# Nanobody variants against a DUF3349 domain-containing protein

The target was a DUF3349 domain-containing protein from Chloroflexota, possibly a single domain of it. The site spanned several helices and their connecting loops, mixing acidic and hydrophobic side chains.

Target sequence: MMPSKENMSEYFQRLLKVLQCAFTVPLWKEEYLPLIYYLYEETDLTEREVAFIVGQLISSNYMDVIHDVSEARTDFEPDENDMEELITRLEGCGFGAWAKDSIGYK

Starting nanobody (VHH): EVQLVESGGGLVQPGGSLRLSCVGSGRAISLLAMGWYRQAPGQEPEFLARIKVLGKIEYADSVKGRFTISRDLAKSTVYLQMDYLKPEDTAVYYCNAGPLRSRFVAWGQGTQVTVSS

This is the structural model for those sequences.
Amino acid sequence: MMPSKENMSEYFQRLLKVLQCAFTVPLWKEEYLPLIYYLYEETDLTEREVAFIVGQLISSNYMDVIHDVSEARTDFEPDENDMEELITRLEGCGFGAWAKDSIGYK
Amino acid sequence: EVQLVESGGGLVQPGGSLRLSCVGSGRAISLLAMGWYRQAPGQEPEFLARIKVLGKIEYADSVKGRFTISRDLAKSTVYLQMDYLKPEDTAVYYCNAGPLRSRFVAWGQGTQVTVSS
């Protein structure tokens, strides 16, 4: 099923709640770069979608975050421990359930 | 912490089919992209297929149309259906999970596929 514009809004609202559970704002770049890396590399979210959702999480505009997305794609090497902690936090906050529901919308 | 076990390899005649399985274990396996690579002796590993967390599938051009990746989330298992096999497909096939540019990525031990008359 293709998501509608309204469903996409609810879809991102659920994701934002998961991220807000996993992270306490304010976040510094060292904390949110591993998240950007994971979302882009391991999920099907586009650069624009990643920039949008992380921008909502950290209360920054899309244009500022898109540069960080570019950095995460090319120059960032995630620390193994940072990735372990990130994935553990996301799982504990319901990322798996969100991801499974999202498969149904593709 | 993530562990992967491949199975389903073997000897098959040209034109035949095989189905490989990769069973994953460990916490959060469902939050990782999973994929297949192969390596023939003396060659670099070759990407074949990957299925991302939200279900997007990617194939190498060399196997598109002949190989099909699929996933059973309940069993933490990814499959590679290989059809119309050729001698050039002879290799050790590896499953992986996780980010490719990170030491967090896990690899299986490999399963041998031999396509020969």
């Amino acid at each position: 099923m293709m998501p509608s514009k309204e469903n996409m809004s609810e879809y991102f609202q659920r994701l934002l709640k998961v991220l807000q559970c996993a992270f306490t704002v304010p976040l510094w770049k060292e904390e949110y770069l591993p998240l950007i890396y994971y979302l882009y590399e391991e999920t099907d979210l586009t650069e624009r979608e990643v920039a949008f959702i992380v921008g909502q999480l950290i209360s920054s505009n899309y244009m500022d975050v898109i540069h960080d997305v570019s950095e995460a794609r090319t120059d960032f090497e995630p620390d193994e421990n940072d990735m372990e902690e990130l994935i553990t936090r996301l799982e504990g906050c319901g990322f798996g359930a969100w991801a499974k529901d999202s498969i149904g919308y593709k | 912490e993530v562990q992967l076990v491949e199975s389903g390899g073997g000897l098959v005649q040209p034109g035949g089919s095989l189905r490989l399985s990769c069973v994953g274990s460990g916490r959060a396996i469902s939050l990782l992209a999973m994929g297949w690579y192969r390596q023939a002796p003396g060659q670099e590993p070759e990407f074949l297929a990957r299925i991302k967390v939200l279900g997007k599938i990617e194939y190498a051009d060399s196997v598109k149309g002949r190989f099909t990746i699929s996933r059973d989330l309940a069993k933490s298992t990814v499959y590679l259906q290989m059809d119309y096999l050729k001698p050039e497909d002879t290799a050790v096939y590896y499953c992986n999970a996780g980010p490719l540019r990170s030491r967090f990525v896990a690899w299986g031990q490999g399963t041998q596929v031999t396509v020969s008359s």

Residues were numbered sequentially along each chain, not by an antibody scheme. All structures and binding effects here were predicted, and none should be taken as an experimental result. Each variant was built from and compared with the baseline, the best design up to that point. Residues belong to the binder unless marked as the target's.

## 1. K56N, L100I and S102F

In CDR2, K56 lay against target D44 and hydrogen-bonded to it through the backbone. In CDR3, L100 grazed target Y37, and S102 grazed target Y37, P78 and M83.

The modelled interaction got weaker. N56 added a hydrogen bond to target D44, I100 made no lasting contact, and F102 rested on target Y37 and P78. F104 lost target E84 and I87, so the new ring may have shifted CDR3, though no edit was isolated.

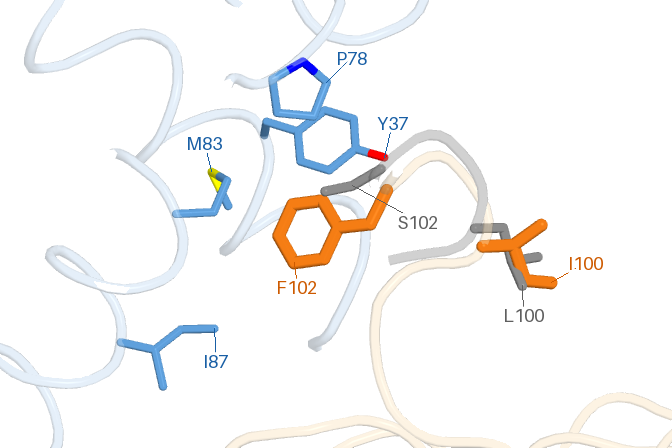
S102F and L100I near target Y37, P78, M83 and I87, with old side chains gray, new ones orange and target residues blue. Each close-up shows one of several predicted models, with close polar atoms joined by dashes; a bond that most other predictions lack is treated as absent in the text.

## 2. R50I and S102G

R50 in CDR2 formed a salt bridge with target E42, while S102 sat at the edge of the interface.

The pair was predicted to impair binding. I50 had no steady partner and G102 only brushed target Y37. R27 gained contacts, but L31, L54 and F104 each lost some. Either the missing charge or a more flexible CDR3 could have been responsible.

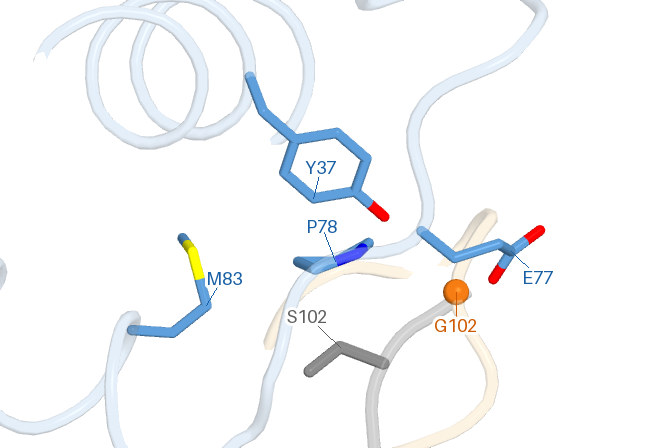
S102G with target Y37, E77, P78 and M83.

## 3. G55Q and F104V

G55 in CDR2 made a backbone hydrogen bond to target D44. F104 in CDR3 lay across target E80, M83, E84 and I87.

The result was a large predicted loss, and the binder could not be placed reliably. Glutamine may have strained a turn suited to glycine, or valine may have been too short to replace the ring.

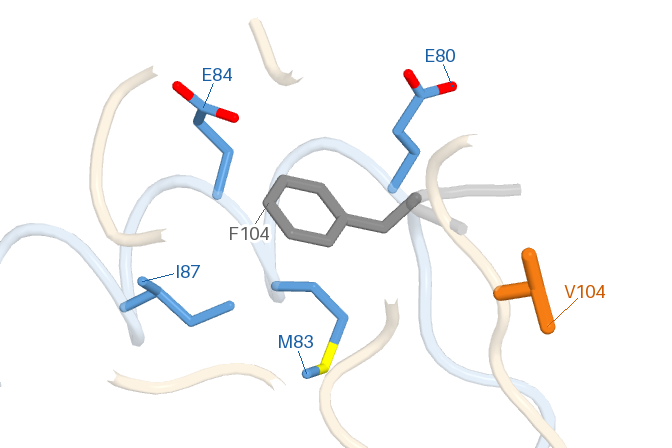
F104V overlaid on the baseline pose, with target E80, M83, E84 and I87.

## 4. R27K

R27 in CDR1 formed a salt bridge with target E91.

Predicted binding was essentially unchanged. K27 only skimmed target E91, and L54 lost its backbone bond to target D44. A positive charge near this acidic helix may have been enough without a persistent bridge.

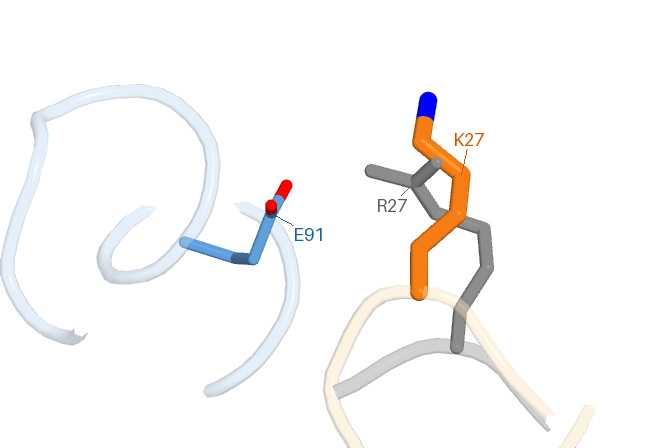
R27K beside target E91.

## 5. R27F

Here an aromatic ring replaced the same arginine, the partner of target E91.

This was expected to hurt binding. F27 settled against target I87, but that hydrophobic contact apparently did not make up for the charge that lysine had preserved.

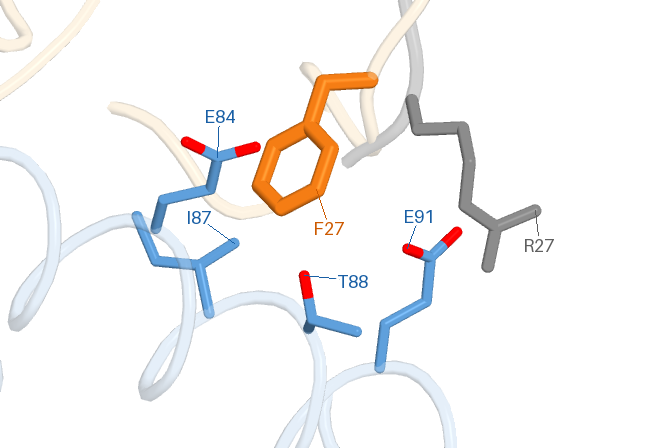
R27F with target E84, I87, T88 and E91.

## 6. L54K

L54 in CDR2 nestled among target T43, D44, L45, W98 and A99, with a backbone hydrogen bond to target D44.

The modelled interaction became much weaker, with no dependable pose. Despite the nearby aspartate, this pocket probably needed a nonpolar occupant, since burying a charge costs favorable interactions with water.

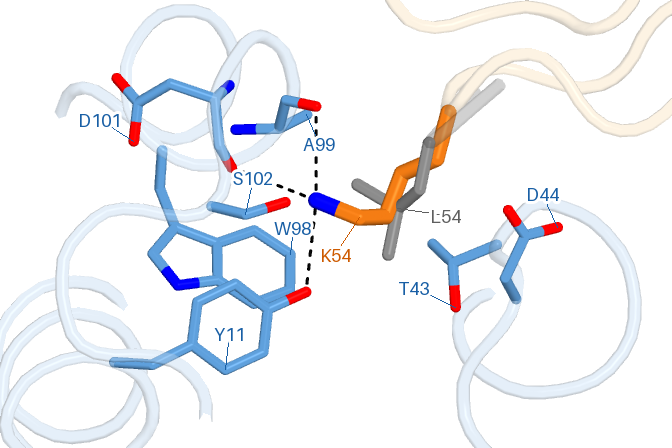
L54K among target Y11, T43, D44, W98 and A99.

## 7. L31K, L54D and K56L

L31 in CDR1 touched target I87, L90, E91 and F95, and its backbone bonded to target Y38. L54 filled its pocket, and K56 lay against target D44.

Together the edits were predicted to impair binding severely, leaving the pose uncertain. Both leucines had given way to charges in largely hydrophobic surroundings, and D54 may also have repelled target D44. Their separate effects were unknown.

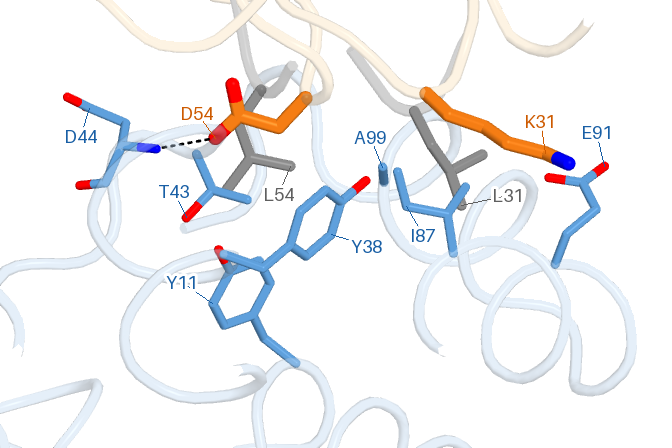
L54D and L31K with target Y38, T43, D44, I87, E91 and A99.

## 8. S30I, L32Y and K56G

In CDR1, S30 had no stable contact and L32 lightly touched target E42 and I87. K56 met target D44 through both packing and a backbone bond.

This variant brought a predicted gain and became the baseline. I30 reached target G96, A99 and K100, Y32 leaned on target I87, and G56 kept the backbone bond. R27 added a salt bridge to target E84 and contacts with target I87 and T88, while L31 and F104 shed some packing. Broader CDR1 coverage was a plausible cause, but the edits were not separated.

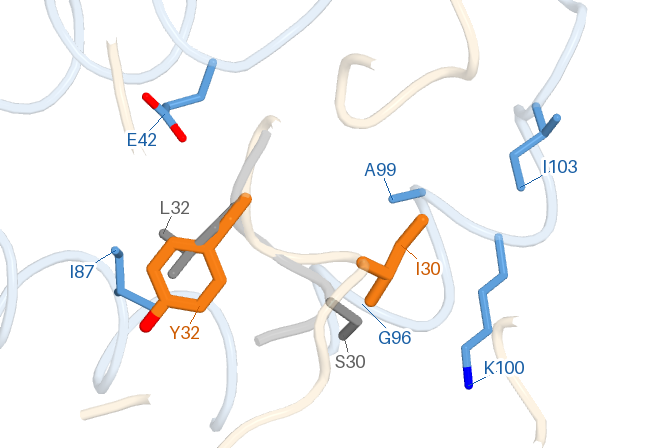
S30I and L32Y with target E42, I87, G96, A99 and K100.

## 9. Y32P

The newly introduced Y32 rested on target I87.

Proline was expected to hurt badly, and no trustworthy pose emerged. Besides removing the aromatic ring, it restricted the backbone. That may have distorted the stretch where L31 and A33 hydrogen-bonded to target Y38 and E42.

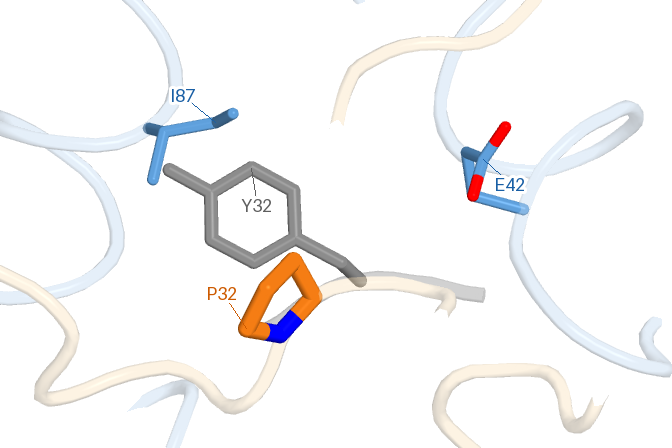
Y32P near target E42 and I87.

## 10. R27L, Y32W and K52R

R27 bridged target E84 and E91 and also contacted target I87 and T88. Y32 touched target I87, and K52 in CDR2 lay along target T43 and D44.

The combination gave a predicted loss. W32 stayed on target I87 and R52 bonded to the backbone of target T43, but L27 had no lasting contact. Given R27F, the lost charge was the likeliest explanation.

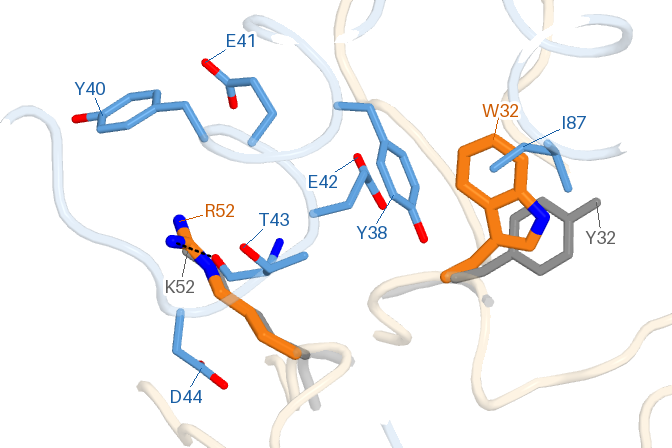
K52R and Y32W with target E42, T43, D44 and I87.

## 11. R101K

R101 in CDR3 lay on target Y37, formed a salt bridge with target E41 and hydrogen-bonded to the backbone of target A72, R73 and F76.

The modelled interaction stayed about as strong, and arginine was retained. K101 merely brushed target Y37 and R73. The contacts did not explain why losing that network cost so little, although the charge was conserved.

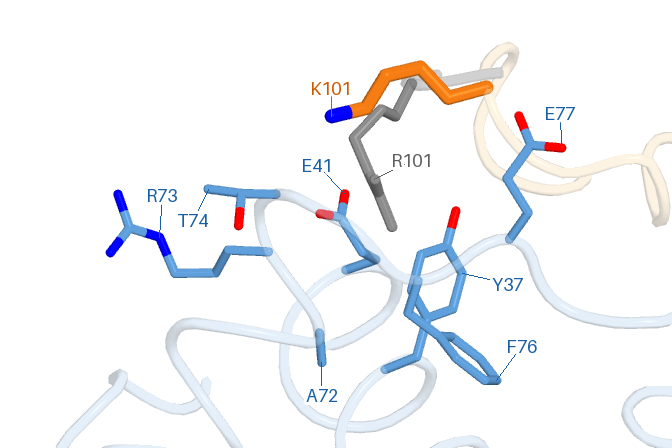
R101K with target Y37, E41, A72, R73 and F76.

## 12. V53I

V53 in CDR2 made a backbone-to-backbone hydrogen bond with target E42 and touched target E42, T43 and F95.

Isoleucine was predicted to improve binding and was carried forward. It kept those contacts and also reached target Y38, while R103 gained a backbone bond to target E77. The extra carbon probably filled space beside the target's aromatic rings without disturbing the backbone pairing.

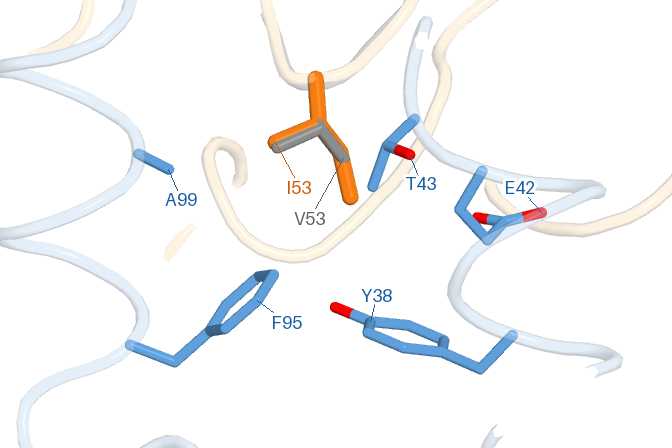
V53I among target Y38, E42, T43, F95 and A99.

## 13. L100P and S102A

In this baseline, L100 had no consistent partner and S102 grazed target Y37 and E77.

The modelled interaction got stronger, and both edits joined the baseline. P100 and R101 now pressed against target E41, and A102 made a backbone bond to target Y37. The gain came despite R50 losing its salt bridge with target E42. Consecutive prolines at 99 and 100 may have held CDR3 in a fitting shape, though alanine could also have contributed.

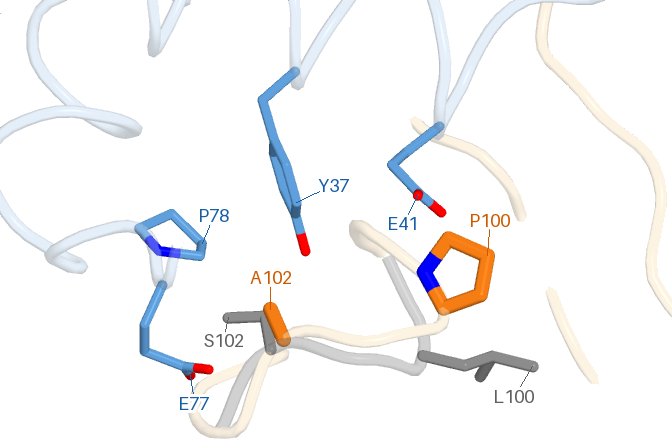
S102A and L100P with target Y37, E41, E77 and P78.

## 14. L54N, P99N and R103H

L54 still occupied its pocket. In CDR3, P99 rested on target Y37 and E42, and R103 just reached target E77.

A large predicted loss followed. N54 hydrogen-bonded to target Y11 and D44, N99 to target E41 and E42, and H103 made no steady contact. The new polar bonds apparently could not replace the lost packing. This fitted the other polar edits at 54, although the CDR3 edits may have shared the cost.

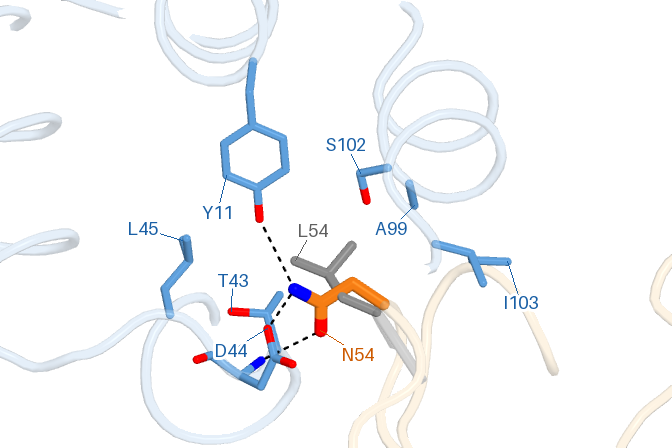
L54N with target Y11, T43, D44, L45 and A99.

## 15. G56K

This edit restored the original lysine in place of G56, whose backbone bonded to target D44.

The predicted effect was neutral, so glycine stayed. K56 kept the bond and again lay against target D44, while L54 lost touch with target L45. The side chain seemed to matter little, suggesting that the gain in variant 8 came mainly from CDR1.

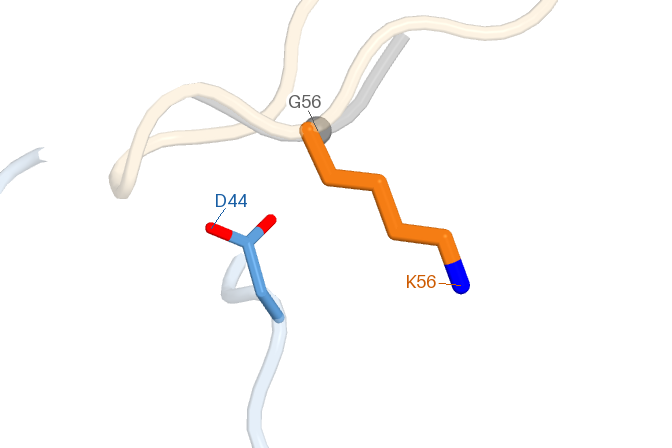
G56K beside target D44.

## 16. R27I

R27 held salt bridges to target E84 and E91, a hydrogen bond to target T88 and packing with target I87.

Isoleucine was expected to hurt binding greatly. I27 found no stable partner, and I30 lost target G96. As with the other nonpolar replacements, removing the positive charge beside the target's glutamates was the probable cause.

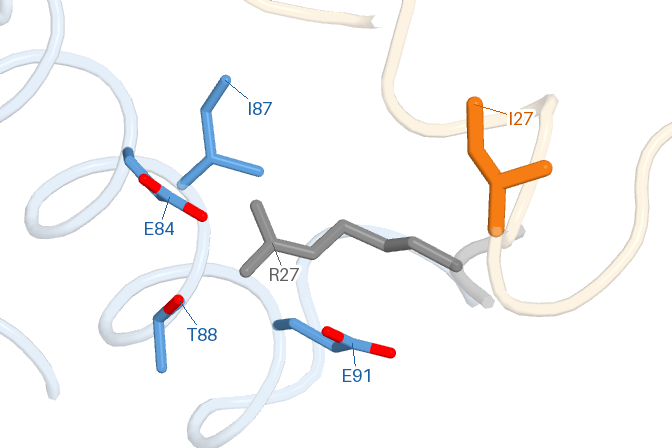
R27I with target E84, I87, T88 and E91.

## 17. I30V and F104L

I30 touched target G96 and A99, and F104 by then touched only target E80.

The modelled interaction weakened. V30 kept target G96 but not A99, and L104 made no lasting contact. Both smaller side chains seemed to fall short of the surface, though either could have dominated.

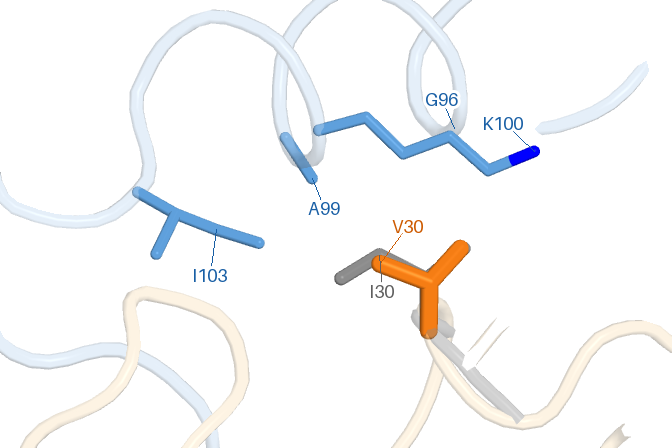
I30V with target G96, A99, K100 and I103.

## 18. I30H, G55K and G56Y

I30 sat against target G96 and A99, while G55 and G56 made backbone bonds to target D44.

The set was predicted to impair binding sharply, and no reliable complex was obtained. Histidine may have suited the nonpolar patch poorly, or bulky side chains may have disrupted the CDR2 turn. Position 56 had tolerated lysine, whereas both variants that replaced G55 fared very poorly, always alongside other edits.

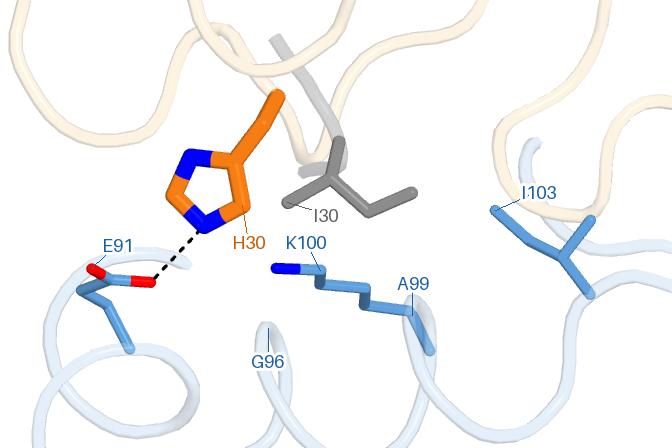
I30H with target E91, G96, A99, K100 and I103.

## What the predictions favored

The best design was variant 13, carrying S30I, L32Y, V53I, K56G, L100P and S102A. Its predicted binding was far better than that of the starting nanobody, and its interface was modelled with confidence.

Final sequence: EVQLVESGGGLVQPGGSLRLSCVGSGRAIILYAMGWYRQAPGQEPEFLARIKILGGIEYADSVKGRFTISRDLAKSTVYLQMDYLKPEDTAVYYCNAGPPRARFVAWGQGTQVTVSS

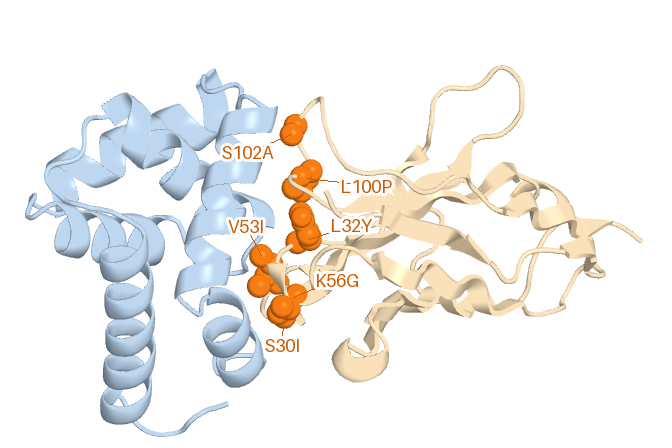
The final complex, with the target pale blue, the binder pale orange and side chains differing from the start as orange spheres.

The predictions favored a hydrophobic center in CDR2: leucine at 54 in the pocket by target L45, W98 and A99, and isoleucine at 53 against target Y38 and F95. Around it, backbone hydrogen bonds tied the binder to target Y38, E42 and D44. Position 27 called for a positive charge facing target E84 and E91, with arginine making the fuller contacts.

Support from combined edits was less direct. It pointed to I30 over target G96 and A99, L31 and Y32 against target I87, glycine at 55, and a CDR3 with P99, P100, A102 and F104. Position 56 accepted glycine or lysine, and 101 accepted arginine or lysine.

The models argued against charged or polar residues at 54, nonpolar residues at 27 and proline at 32. More tentatively, they disfavored adding a side chain at 55 or shrinking those at 30 and 104.